Engineer: The surface to cover is a patch of loops, flanked by helix and strand, on a (2Fe-2S) ferredoxin domain-containing protein from Cryosericum.

Target: MKSLYICMGSACHLKSAQSILDVFRRKIQEHQLEDVVELKGSFCLGMCAEAVPVKVNDTIVHGITVENASEMFDREVMPLIRGA

Starting 94-residue minibinder: NPPLSDKEIKKILKDFYKINKLIIKLAKYFVKNNISEDKVEEYIEKNESELFREFRRKLRKLIRKYGKNGFIQEKKEPVILDIRVDIRILRAQQ

Co-folded model of the target and the binder:
Amino acid sequence: MKSLYICMGSACHLKSAQSILDVFRRKIQEHQLEDVVELKGSFCLGMCAEAVPVKVNDTIVHGITVENASEMFDREVMPLIRGA
Amino acid sequence: NPPLSDKEIKKILKDFYKINKLIIKLAKYFVKNNISEDKVEEYIEKNESELFREFRRKLRKLIRKYGKNGFIQEKKEPVILDIRVDIRILRAQQ
Repeated sequence: MKSLYICMGSACHLKSAQSILDVFRRKIQEHQLEDVVELKGSFCLGMCAEAVPVKVNDTIVHGITVENASEMFDREVMPLIRGA
Repeated sequence: NPPLSDKEIKKILKDFYKINKLIIKLAKYFVKNNISEDKVEEYIEKNESELFREFRRKLRKLIRKYGKNGFIQEKKEPVILDIRVDIRILRAQQ
């Protein structure tokens, strides 16, 4: 079981974090990943100026926005969830 | 584990918003008193002012509330970094 953290810290854009979390919830359901990954919240992960960082276990993915969240999940986040 | 509901997410974000306001107050304390960001860990653990005592109480409540269901795991490093980033932002605005 891997942990997928979304930054909810004071420097992060909480409105964007909420939208990104909603996209990620839908993606996890669509790909049937509920038994592989858990969505979680975190304080600062760094680099929060225009994007929301997320972390899969110990690996941080930067540059996620509401606009690119679906693509970034498929391209960057899902390989980390499925990888060893 | 069942998926997070919309109601649970809104509650989590609301509780983060509340503690984030306090985190910003902590960062302002460091800036106003010219205290090094390297001392953030020391202050959040040991400083006896009401501001830091209130922060510790609220942080413990957040972790107790969301740590049991696995939404948040207690690690000090993200909290320390959060405060340090806010200190850096505030100092850059001077």

Analyst: All the structures and binding effects here are computed, not measured.

Engineer: Binder loop residues S5 and Q73 only graze target R25 and Y5, respectively. Does S5->T + Q73->D weaken or strengthen binding?

Analyst: It greatly strengthens predicted binding, and becomes the working design. T5 remains peripheral, while D73 packs against and hydrogen-bonds to target Y5 and forms a salt bridge with target K40. The carboxylate seems the likelier contributor, though neither replacement is isolated.

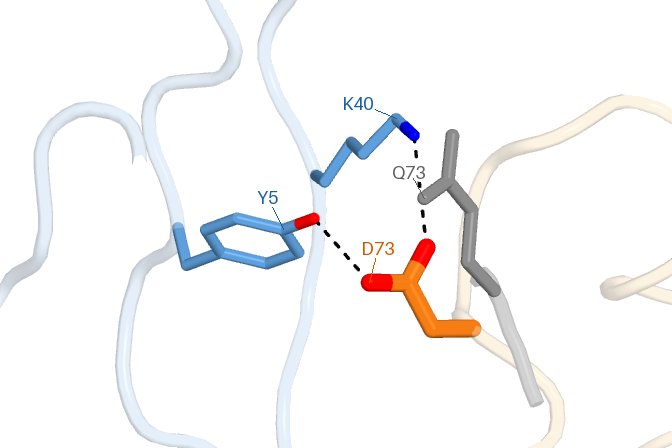
Q73->D beside target Y5 and K40, with the old side chain gray, the new orange and target residues blue. These views use one predicted model apiece and draw its polar contacts as dashes; the text follows the consensus of the predictions, so the two can differ.

Engineer: Binder D86, in helix 4, hydrogen-bonds to target S10. Is the D86->H variant an improvement?

Analyst: Yes, a predicted improvement, and it carries forward. Histidine keeps the bond and adds packing against that serine, which may explain the gain. Binder V85 and I89 also reach target M47.

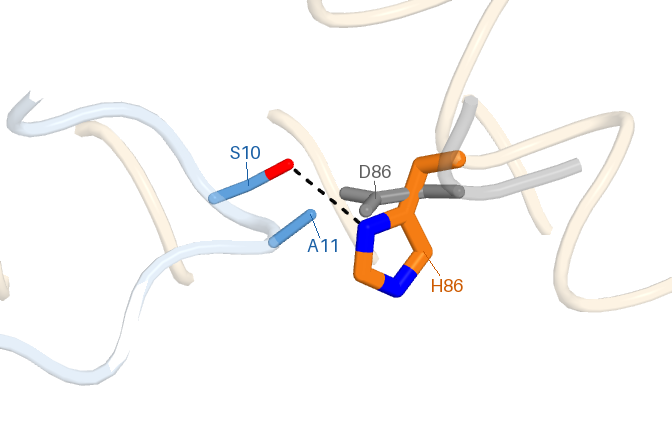
D86->H beside target S10 and A11.

Engineer: Binder I9, in helix 1, rests against target L21 and R25, and H86 against target S10. What happens with I9->E + H86->D?

Analyst: Predicted binding deteriorates sharply. E9 forms a salt bridge with target R25 but sits near target D22. Charge repulsion may compound the loss of histidine's packing.

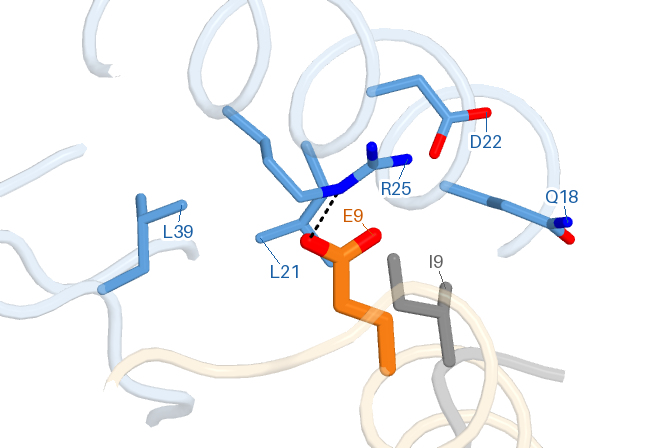
I9->E beside target L21, D22 and R25.

Engineer: Binder D73 engages target Y5 and K40. Is D73->E harmful or helpful?

Analyst: Roughly neutral in the model, so D73 stays. Glutamate still touches target Y5, without the hydrogen bond, and pairs with target K55 instead of K40. The new salt bridge may compensate.

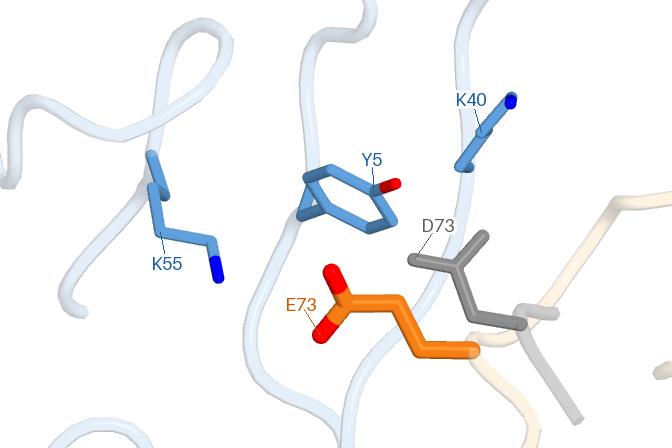
D73->E beside target Y5, K40 and K55.

Engineer: In binder helix 4, V79 touches target F43, and V85 target C44 and M47. Does V79->F + V85->L raise, lower or preserve binding?

Analyst: It lowers predicted binding. F79 and L85 still meet target F43 and C44, respectively, but packing against target M47 disappears. The added bulk may unsettle the helix.

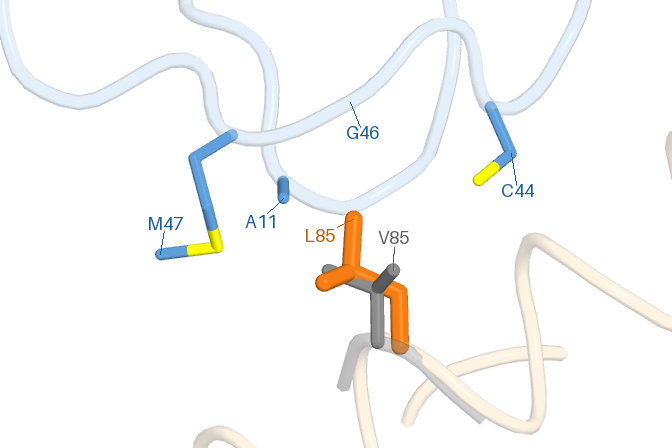
V85->L beside target C44 and M47.

Engineer: Binder F16, in helix 1, contacts target M8 and F43, and P78, in helix 4, shares target F43. Does F16->I + P78->H weaken or strengthen binding?

Analyst: It greatly weakens computed binding. I16 touches target M8 and L14 but misses F43. H78 hydrogen-bonds to target K55, yet binder D73 loses its side-chain bonds. Losing the aromatic ring and shifting the loop could both matter.

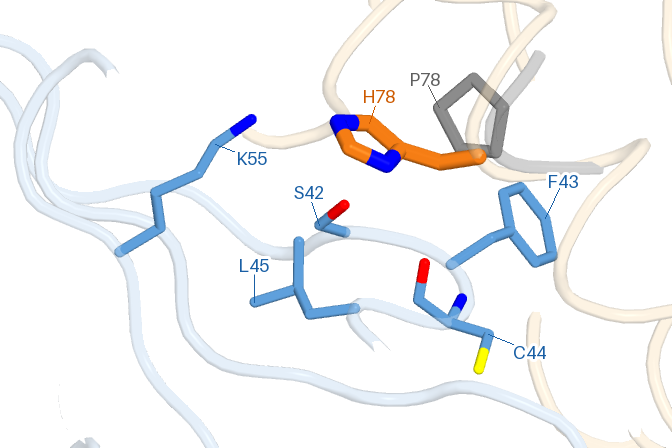
P78->H beside target F43, L45 and K55.

Engineer: Binder L13, in helix 1, meets target M8, L14 and Q18, while L81, in helix 4, meets target C44. Does L13->M + L81->E improve on the working design?

Analyst: Yes, by prediction, and both are kept. M13 touches target M8 and Q18, and E81 retains target C44. Binder I9 gains target Q18, and binder F71 gains target L21. Flexible methionine might let its neighbors settle, but its share is unresolved.

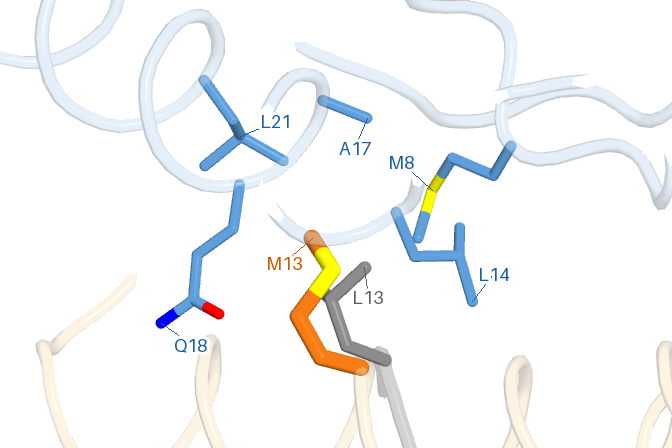
L13->M beside target M8, L14 and Q18.

Engineer: Binder D73 still bonds to target Y5 and K40. What happens with D73->P?

Analyst: Binding is expected to deteriorate. Proline packs against target Y5 but supplies neither hydrogen bond nor salt bridge, and may also constrain the loop.

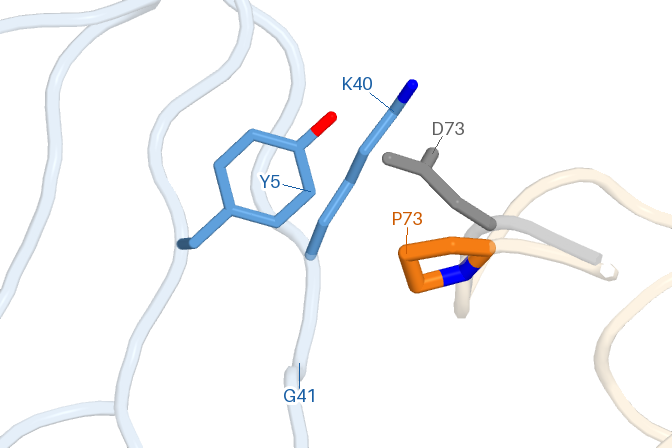
D73->P beside target Y5, K40 and G41.

Engineer: Binder T5 skims target R25, and I9 lies against target Q18, L21 and R25. Is T5->Q + I9->Q harmful or helpful?

Analyst: Harmful, as modelled. Q5 stays peripheral, while Q9 hydrogen-bonds to target D22, R25 and the Q18 backbone. Those bonds may not repay the cost of shedding water, and binder I12 and F71 lose hydrophobic contacts.

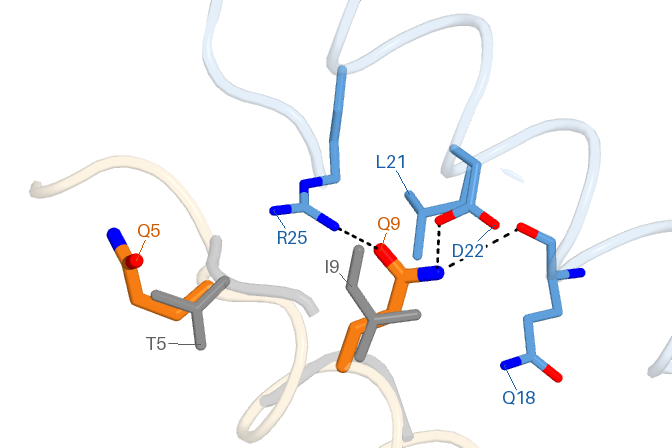
T5->Q + I9->Q with target Q18, L21, D22 and R25.

Engineer: Binder D6, in helix 1, pairs with target R25 near D22, and H86 bonds to target S10. Does D6->Q + H86->V raise, lower or preserve binding?

Analyst: It lowers expected binding. Q6 loses the salt bridge, and V86 touches target S10 without a hydrogen bond. These losses apparently outweigh any relief from repulsion by target D22.

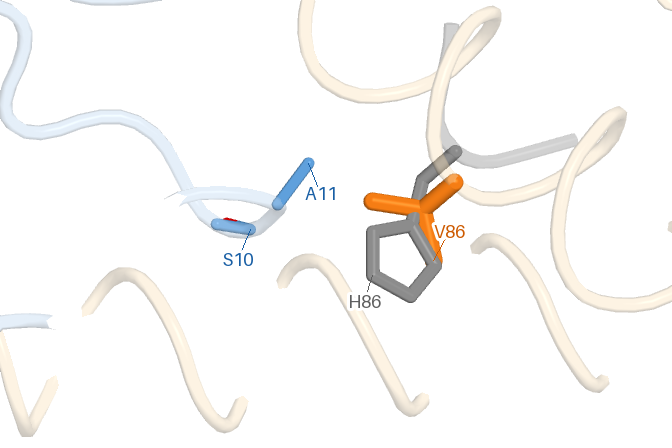
H86->V beside target S10 and A11.

Engineer: Binder D73 holds target Y5 and K40, while P78 rests on target F43. Does D73->N + P78->K weaken or strengthen binding?

Analyst: It weakens predicted binding. Neutral N73 hardly reaches either partner, and K78 leaves target F43 and lies near target K55. Lost attraction and new repulsion are both plausible causes.

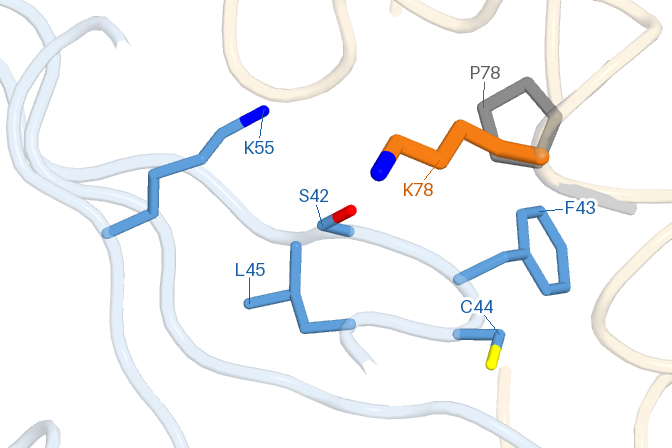
P78->K beside target F43 and K55.

Engineer: Binder I9 spans target Q18, L21 and R25. Is the I9->A variant an improvement?

Analyst: No, a predicted step backward. Alanine scarcely reaches the target helix, and binder F71 loses target L21. This patch seems to need a larger hydrophobic side chain.

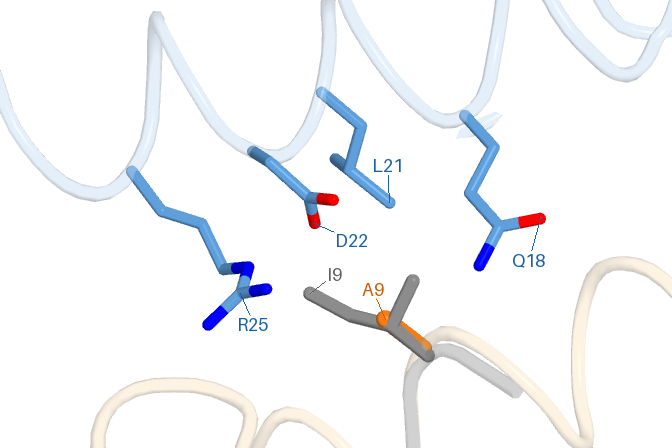
I9->A beside target Q18, L21 and R25.

Engineer: Binder I23, in helix 1, contacts target S10 and F43, while loop residue G70 brushes target E38 and K40. What happens with I23->Y + G70->N?

Analyst: Modelled binding deteriorates greatly. Y23 keeps both partners and N70 stays marginal, but binder I19 loses target F43, and binder N20 loses its bond to the target G9 backbone. Tyrosine may crowd the site, or the loop may need glycine's flexibility.

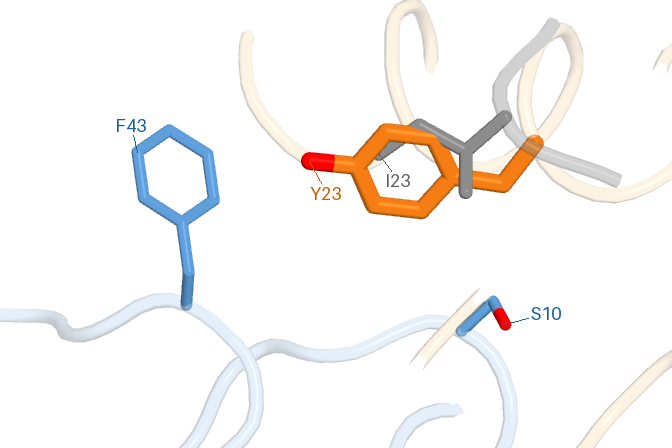
I23->Y beside target S10 and F43.

Engineer: Binder Y17, in helix 1, leans on target L14. Is Y17->F harmful or helpful?

Analyst: Neither; predicted binding is about level, and Y17 stays. Phenylalanine keeps the contact, suggesting that the hydroxyl contributes little.

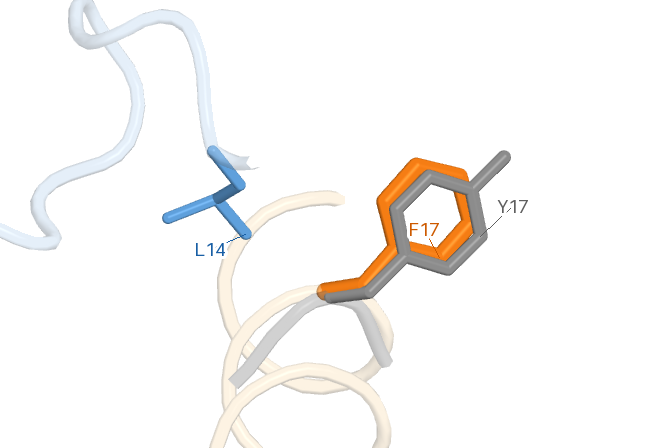
Y17->F beside target L14.

Engineer: Binder loop residue L4 hydrogen-bonds through its backbone to target R25, and I12, in helix 1, touches target M8. Does L4->I + I12->F raise, lower or preserve binding?

Analyst: It sharply lowers computed binding. Both contacts persist and F12 adds target G41, but binder F71 loses target M8, and binder N20 its bond to target G9. The ring may displace its neighbors, though I4 could contribute.

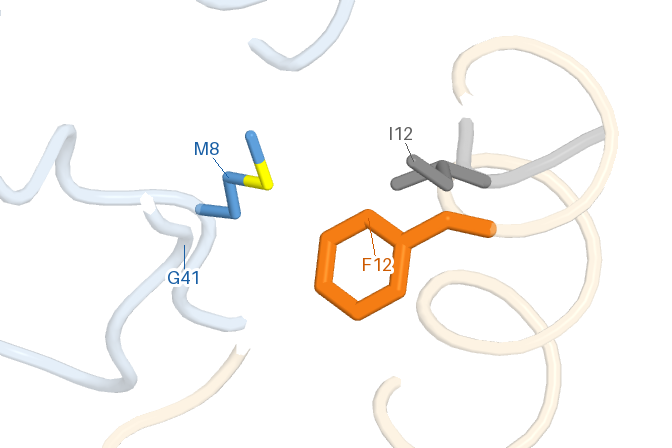
I12->F beside target M8 and G41.

Engineer: Binder I23 sits against target S10 and F43. Does I23->A weaken or strengthen binding?

Analyst: It weakens predicted binding. Alanine only grazes target S10, and binder helix 4 loses some packing against target F43 and C44. Isoleucine probably supports that neighboring helix too.

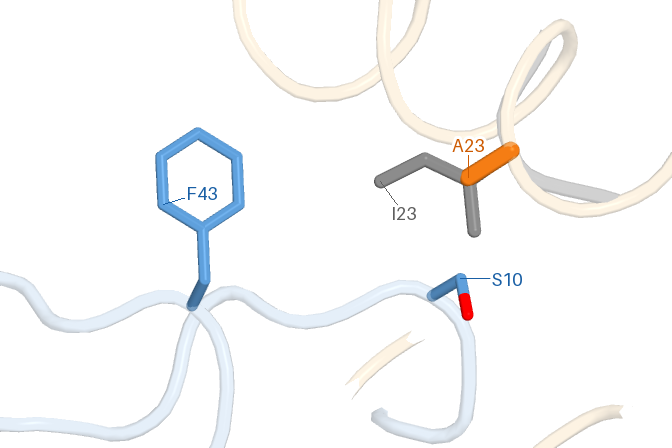
I23->A beside target S10 and F43.

Engineer: Binder F16 bridges target M8 and F43, and D73 bonds to target Y5 and K40. Is F16->G + D73->N an improvement?

Analyst: No, a large predicted step backward. The binder cannot be placed reliably, so contacts offer no explanation. On chemical grounds, losing a ring and a charge while putting glycine in a helix could all hurt.

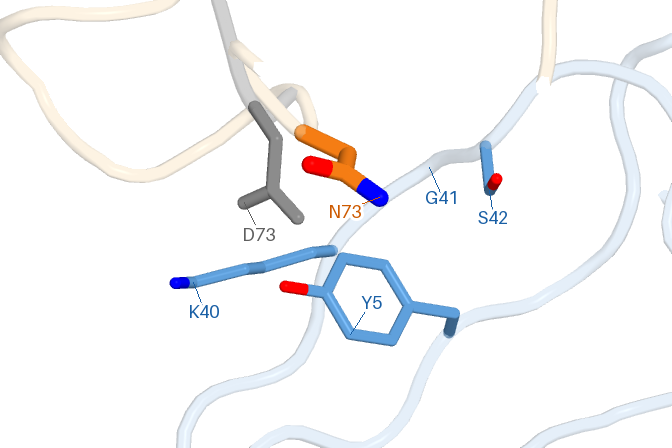
D73->N with target Y5 and K40.

Engineer: Which design comes out best?

Analyst: The one carrying S5->T + L13->M + Q73->D + L81->E + D86->H. It has a confidently modelled interface and is predicted to bind far better than the start.

Its sequence: NPPLTDKEIKKIMKDFYKINKLIIKLAKYFVKNNISEDKVEEYIEKNESELFREFRRKLRKLIRKYGKNGFIDEKKEPVIEDIRVHIRILRAQQ

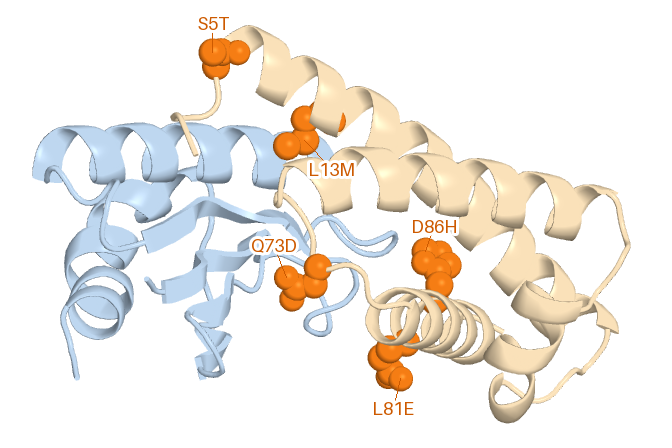
The final complex, with the target pale blue, the binder pale orange and changed side chains as orange spheres.

Engineer: What does this target want from a binder?

Analyst: The predictions favor fitted hydrophobic side chains around target M8 and F43, supplied by binder I12, M13, F16, I23, F71 and P78, with binder I9 against target L21. Binder N20 and D82 hydrogen-bond to the target loop around S10, and binder F71 pairs backbones with target G41, though none of those three is varied.

On the binder, they also favor an acid at 73 within reach of a target lysine, and histidine at 86 for both packing and hydrogen bonding. Tyrosine or phenylalanine serves at 17.

They disfavor alanine at 9 or 23 and proline at 73. Less certainly, because the replacements come in pairs, they argue against polar residues at 9, losing the ring at 16, replacing P78, and extra bulk at 12, 23, 79 or 85.